Designing a nanobody against ribosomal protein uS8

An arginine on a helix marks one edge of this site on uS8, a small ribosomal subunit protein, here from Alphaproteobacteria. Beside it lie strands and loops that mix basic and hydrophobic side chains. Every structure and outcome below is a model's prediction, untested by experiment.

Target: MVVTDTISDMLTTIRNGLLLSKEFVKTPSSKIKLNLLKILQEEGFIKSFKENEIKKGIKEIKIDLSYTNGKPAIKIISRISKPGRRVYSKLKDLPSYFKGYGVTIVTTSKGIMTDKKARLENLSGEILCQVF

Starting nanobody: QVQLQESGGGLVQAGGSLRLSCAASGNSDILDVVGWYRQAPGKEREFVAAINDDGQTAYADSVKGRFTISRDNAKNTVYLQMNSLKPEDTAVYYCASFVYYYWGQGTQVTVSS

A model of the two together, with the target as the first chain:
């Protein structure tokens, strides 16, 4: 088995779709992807997403991409913690330079959430990705 | 170990330009995601610009169109080109790495009218 990072694969699919001005992209479904996409939609980075079963036991997510004045709503999307290099948040050490401009998405003992929500709930965790 | 060093600050007249540098010593991984912040006297540190290793960029609205962030991976350096400077851009400018949670020491930019 090749070292697999399905989150990075989804982020690359989104990035490439935005570069080509596509209306939507598709990715294999997973719980982590659905939770991450929910945050992206709530923060206004994607328009919507929907999980569909394309064959018995095989599910796919259609992600409707978002553009403002013909430009992608997502300017930067980076996978931070990777299988070969994990990066964990320390709430006090997290840079606050994303205030009002983007989000850091973390996985915590209470699930996947933004760095803002994690700080409010006094939680730490692994930094999955950063989106501007 | 790995360190970030800002340089290129100084005194400039309004309308002028400066180029800030953020150089990393050691492993190039420190620059995978880099941001610039600034802090004016009596204010909180605020976001200015960011760049990742794929060359994607983001800017604060207050600097969009005037500032350009770029990187030179051969020199392990990220740049902030600041054009059309205004007195309200006066601040200490810091670079930061998200990979290793390092801040530089900051470089002073002063824009006189």
């Amino acid at each position: 088995m090749v070292v697999t990072d399905t989150i990075s694969d989804m982020l690359t699919t989104i990035r490439n779709g935005l570069l080509l001005s596509k209306e939507f992209v598709k990715t294999p479904s997973s719980k982590i992807k659905l939770n991450l996409l929910k945050i992206l939609q709530e923060e206004g980075f994607i328009k919507s997403f929907k999980e569909n079963e394309i064959k018995k036991g095989i599910k796919e997510i259609k992600i409707d991409l978002s553009y403002t004045n013909g430009k992608p709503a997502i300017k930067i999307i980076s996978r931070i913690s990777k299988p070969g290099r994990r990066v964990y948040s320390k709430l006090k050490d997290l840079p606050s330079y994303f205030k009002g401009y983007g989000v850091t998405i973390v996985t915590t003992s209470k699930g996947i959430m933004t760095d803002k929500k994690a700080r409010l709930e006094n939680l730490s965790g692994e930094i999955l990705c950063q989106v501007f | 170990q790995v360190q970030l060093q800002e340089s290129g600050g100084g005194l400039v007249q309004a309308g002028g330009s400066l180029r800030l540098s953020c150089a990393a010593s050691g492993n190039s991984d420190i620059l995978d995601v880099v941001g610039w912040y600034r802090q004016a006297p009596g204010k909180e540190r605020e976001f200015v610009a960011a760049i990742n290793d794929d060359g994607q960029t983001a800017y604060a609205d207050s600097v969009k169109g005037r500032f350009t962030i770029s990187r030179d991976n051969a020199k392990n350096t990220v740049y902030l080109q600041m054009n059309s400077l205004k007195p309200e851009d006066t601040a200490v400018y810091y670079c930061a790495s998200f990979v290793y949670y390092y801040w530089g020491q900051g470089t002073q930019v002063t824009v006189s009218s």

Numbering runs sequentially along each chain, without an antibody scheme. Each mutant is built on and compared with the baseline, the best design so far.

1. Binder Val33, in CDR1, grazes target Ser78, Ile80 and Gln130. Is V33D a tighter or a looser binder? Result: Far looser, by prediction, with no reliable pose. A carboxylate here probably loses water without finding a charged partner.

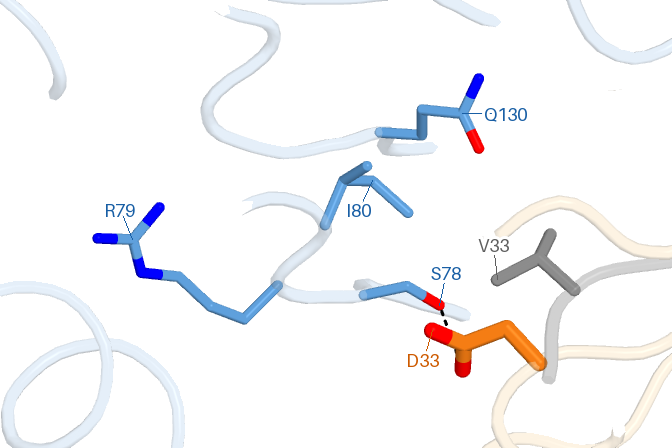
V33D near Ser78, Ile80 and Gln130, with the old side chain gray, the new one orange and target residues blue. In every panel, a dashed line is a polar contact in that particular model; only those that persist from model to model count as bonds in the text.

2. Binder Gly35 in CDR1 makes no steady contact, and Tyr100 in CDR3 brushes target Arg85. Is G35E with Y100W a neutral change? Result: No, it is predicted to be detrimental, and the pose becomes uncertain. Both substitutions add bulk and one adds charge, so either could be responsible.

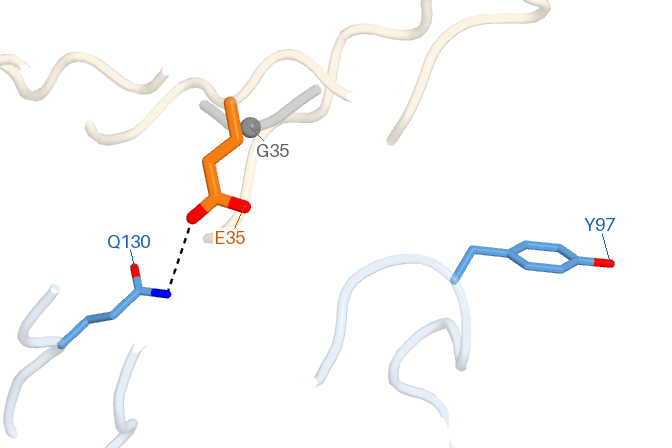
G35E near target Tyr97 and Gln130.

3. In CDR2, binder Asp54 forms a salt bridge with target Arg15. Binder Gln56 lies against target Arg15 and Ile76, hydrogen-bonding to Arg15 and the backbone of Lys75 and Ile77. Do D54Y and Q56D improve the binder? Result: It appears not; predicted binding hardly changes. Tyr54 rests on Arg15, while Asp56 takes over the salt bridge and keeps the Ile76 and Ile77 contacts. Binder Asn52 also bonds to the Ile77 backbone. Gains and losses may cancel.

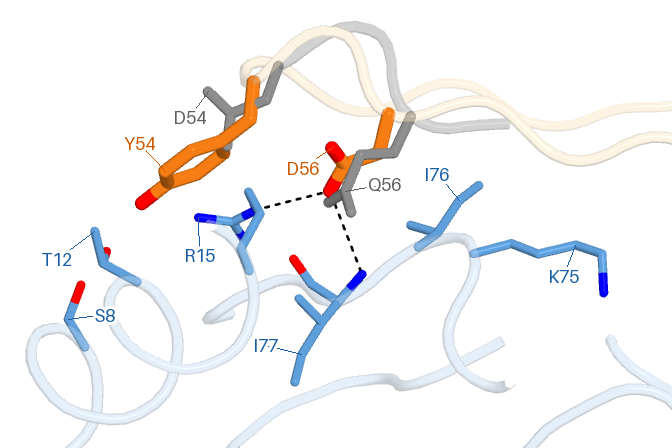
D54Y and Q56D near target Arg15, Lys75, Ile76 and Ile77.

4. Binder Asp29, in CDR1, makes a salt bridge with target Arg85. Is D29Q bad news for binding? Result: No, predicted binding rises, and this mutant becomes the baseline. Gln29 lies against Arg85, and binder Val99 gains contact with target Ile80. The salt bridge may be worth little, perhaps because binder Asp32 already pairs with that arginine.

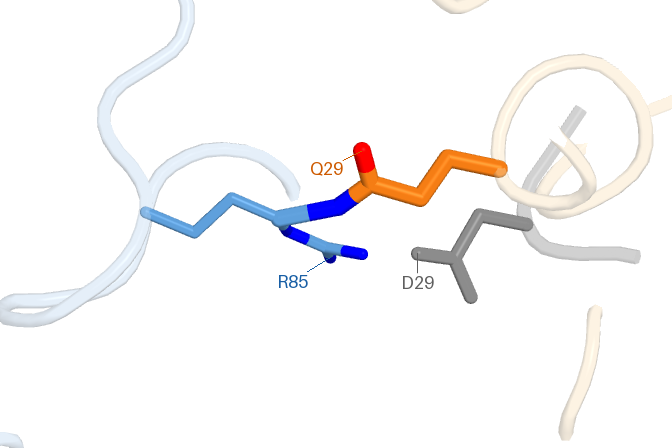
D29Q beside target Arg85.

5. Binder Asn52, in CDR2, touches target Ile76 and hydrogen-bonds to Ser78, while binder Tyr100 skims target Val87. Would passing over N52E with Y100R mean missing a better binder? Result: No, predicted binding falls steeply, and no dependable pose emerges. Glutamate may be too long and charged for the asparagine's place, or arginine may be repelled by this basic surface.

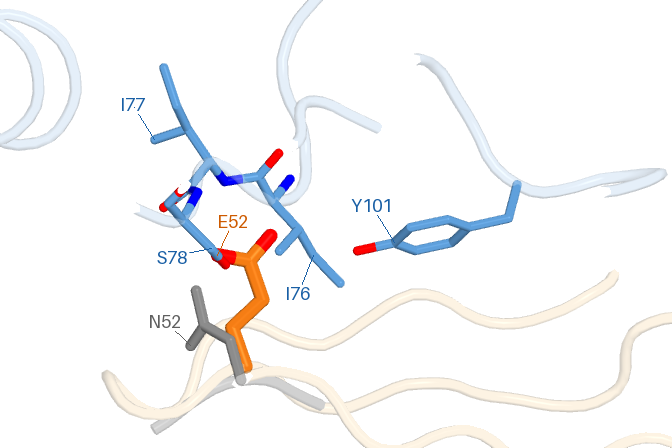
N52E, overlaid on the earlier design's pose, near target Ile76, Ile77 and Ser78.

6. Binder Gln56 hydrogen-bonds to target Arg15 and the nearby strand, and binder Tyr101, in CDR3, now sits against target Asp93 and Pro95. Do Q56I and Y101V improve complementarity? Result: No, modelled binding is much worse. The pose shifts, Ile56 only grazes target Arg15, Lys75 and Ile76, and Val101 meets target Leu94. Isoleucine's side chain cannot hydrogen-bond, a plausible cause, though neither substitution is tested alone.

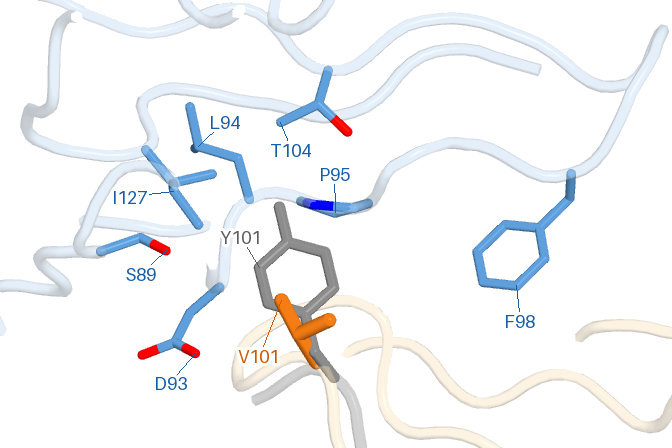
Y101V near target Asp93, Leu94, Pro95 and Phe98.

7. Binder Ala58, in CDR2, rests on target Lys75 and Ile76. Does A58L bind more tightly or more loosely? Result: More loosely, in the model. Leucine keeps both contacts and reaches target Phe132, but binder framework Phe47 loses its own contact with that ring. The larger side chain may simply displace a neighbour in this setting.

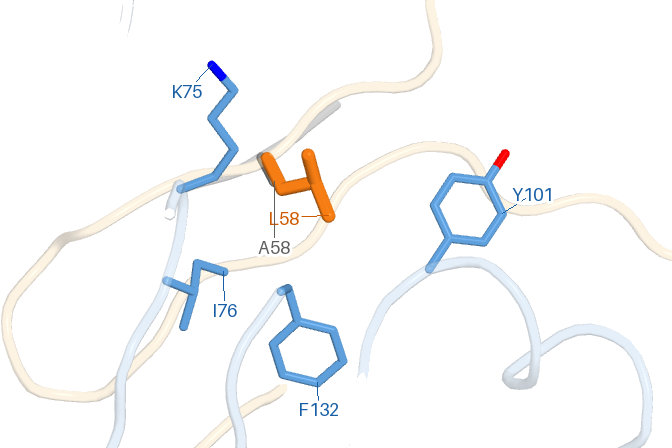
A58L near target Lys75, Ile76 and Phe132.

8. Binder Asp54 pairs with target Arg15, and the binder's Phe98, in CDR3, touches the target's Phe98, Tyr101 and Gln130. Is D54Y with F98M neutral? Result: No, it is predicted to be beneficial, and both substitutions join the baseline. Tyr54 lies on Arg15, which loses its hydrogen bond to binder Gln56. Met98 contacts target Phe98 and Phe132, and its backbone bonds to Gln130. Flexible methionine may settle well between the rings, but this mutant cannot apportion the credit.

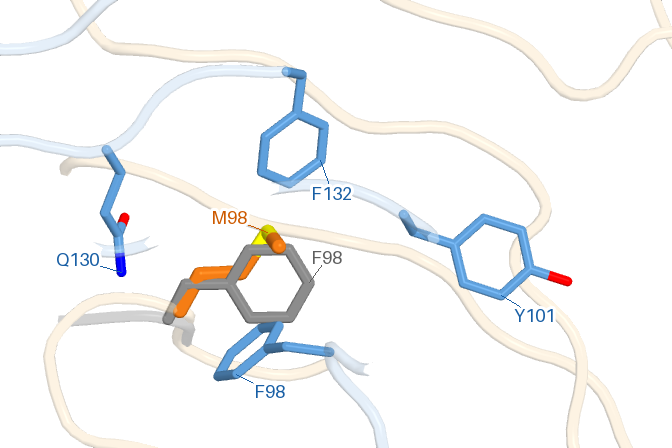
F98M among target Phe98, Tyr101, Gln130 and Phe132.

9. In CDR2, binder Ile51 hardly reaches target Ile76, while Gln56 touches target Arg15 and Ile76 and bonds to the Ile77 backbone. Is the binder improved by I51V and Q56N? Result: It appears not; predicted binding worsens sharply, leaving no trustworthy pose. Each side chain loses just one carbon. The similarly short Asp56 is tolerated in mutant 3, so reach alone is a poor explanation, and the cause stays open.

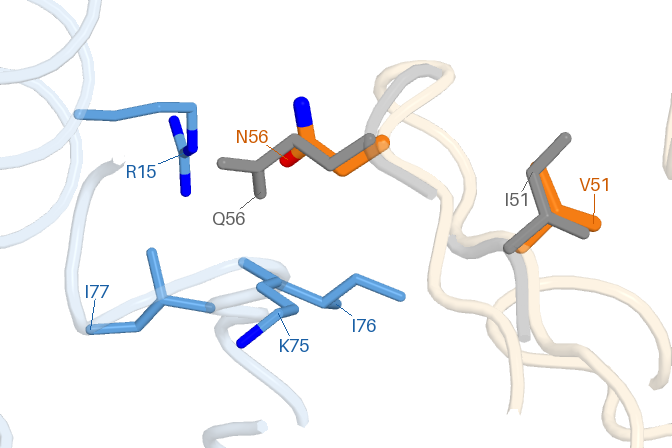
I51V and Q56N near target Arg15, Lys75, Ile76 and Ile77.

10. Binder Ala50 and Thr57, both in CDR2, lightly touch target Ile76, and Thr57 also skims Lys75. Are A50F and T57L bad news? Result: Yes, predicted binding suffers greatly, and the model cannot place the binder with confidence. A phenyl ring may not fit where a methyl group sits, though Leu57 could contribute.

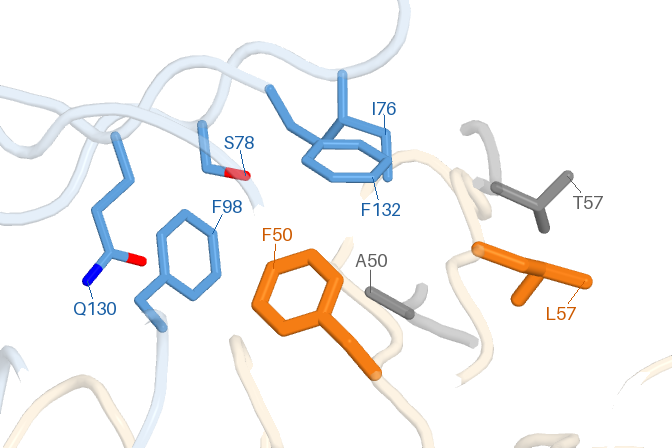
A50F and T57L near target Ile76, Phe98 and Phe132.

11. Binder Ala50 only just reaches target Ile76. Would leaving out A50V mean missing a better binder? Result: No, predicted binding declines. Valine makes fuller contact with Ile76, and binder Gln56 regains its hydrogen bond to target Arg15, so the contacts do not explain the loss. Together with mutant 10, this suggests that position 50 has little spare room.

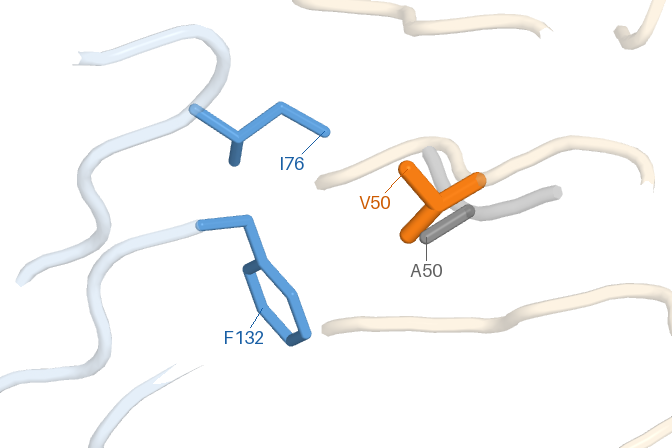
A50V near target Ile76 and Phe132.

12. Binder Tyr54 lies against target Arg15. Does the reversion Y54D improve complementarity? Result: No, computed binding worsens. The salt bridge returns, binder Gln56 bonds to the target's Lys75 backbone, and binder Tyr101 touches target Asp93. This comparison isolates position 54 and favors tyrosine in the current baseline. A ring can cover arginine's broad surface, whereas an exposed ion pair competes with water, which may explain the preference.

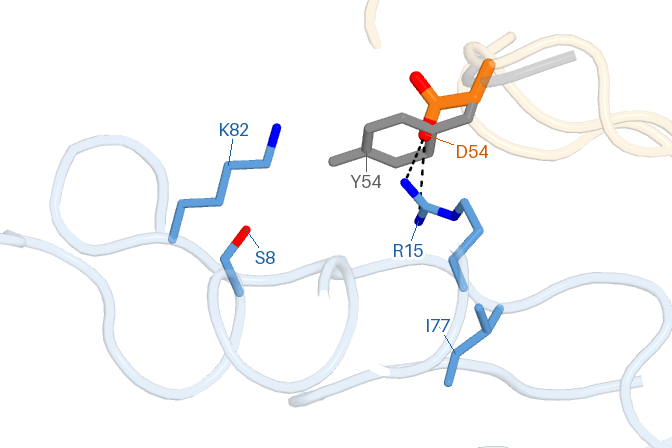
Y54D near target Ser8, Arg15, Ile77 and Lys82.

13. Binder Gln29 rests on target Arg85. Is the reversion Q29D tighter or looser? Result: Neither; predicted affinity roughly matches the baseline, which keeps Gln29. Aspartate now only brushes Arg85, without its earlier salt bridge. The advantage in mutant 4 therefore seems to depend on the surrounding sequence.

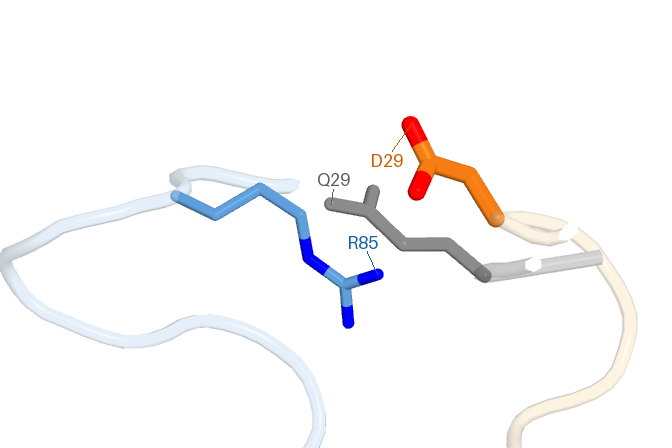
Q29D beside target Arg85.

14. Binder Tyr101 now contacts target Leu94, Pro95 and Phe98, bonds to target Thr104, and makes a backbone hydrogen bond with target Tyr97. Is Y101R neutral? Result: Yes, about neutral by prediction, and the baseline keeps tyrosine. Arginine retains only the Leu94 contact. The tyrosine's partners vary between models, so perhaps none is essential.

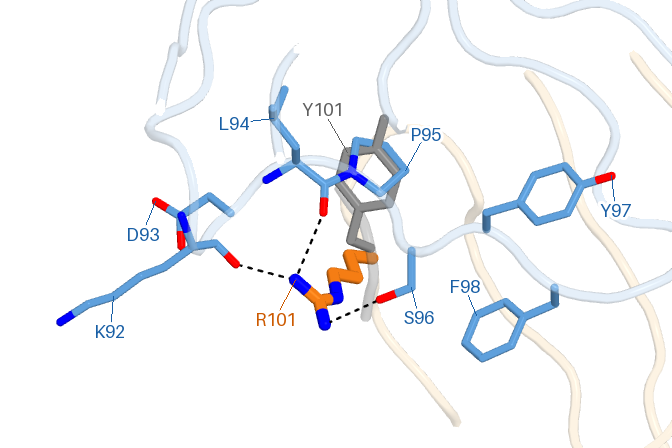
Y101R near target Leu94, Pro95, Tyr97 and Phe98.

15. Binder Asp32, in CDR1, forms a salt bridge with target Arg85, and binder Ala58 sits on target Lys75 and Ile76. Do D32Y and A58L improve the binder? Result: It appears so; predicted binding rises, and both are kept. Tyr32 covers target Ile80 and Val87, while Leu58 keeps alanine's partners. Binder Asn52 bonds to the target's Ile77 backbone, Gln56 bonds to Arg15, and Trp103 meets target Phe98, although Gln29 leaves Arg85. Covering hydrophobic surface may outweigh the lost salt bridge. However, D32Y is never tested alone, and A58L alone loses on an earlier baseline, so the gain belongs to the pair.

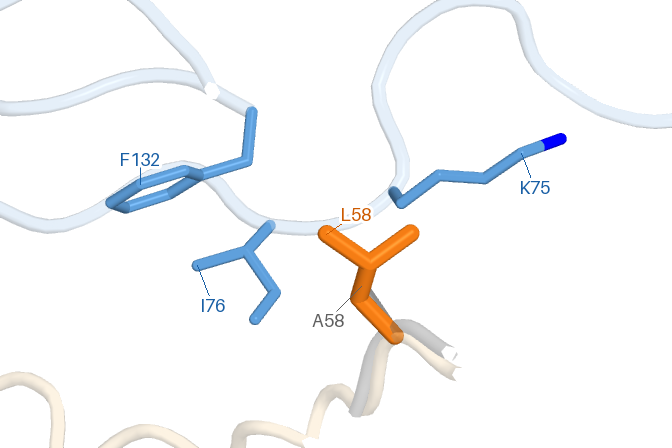
A58L near target Lys75, Ile76 and Phe132.

The best design overall carries D29Q, D32Y, D54Y, A58L and F98M. It is predicted to bind far better than the starting nanobody, with a confidently modelled interface.

Final nanobody: QVQLQESGGGLVQAGGSLRLSCAASGNSQILYVVGWYRQAPGKEREFVAAINDYGQTLYADSVKGRFTISRDNAKNTVYLQMNSLKPEDTAVYYCASMVYYYWGQGTQVTVSS

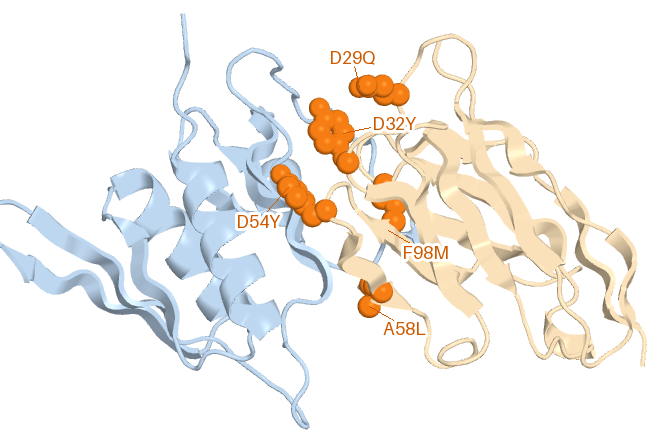
The final complex, with the target pale blue, the binder pale orange and side chains that differ from the start as orange spheres.

What does this target want? The predictions favor covering its side chains over matching each positive charge with an acid. Target Arg15 prefers tyrosine to aspartate at binder position 54. Along the target's Lys75 to Ser78 strand, the favored design offers the hydrogen-bonding amides of Asn52 and Gln56, with Leu58 alongside.

Hydrophobic side chains carry much of the rest. Binder Val33 meets target Ile76 and Phe132, while Tyr32, Val99 and Tyr100 cover the patch of target Ile80 and Val87. Binder Met98 and the framework's Tyr37, Phe47 and Trp103 engage the aromatic cluster of target Tyr97, Phe98, Tyr101 and Phe132. Binder positions 29 and 101 appear more forgiving.

The predictions argue against aspartate at binder position 33 and against enlarging Ala50. With less certainty, since these come only in pairs, they also discourage glutamate at 35 or 52, isoleucine or asparagine at 56, and tryptophan or arginine at 100.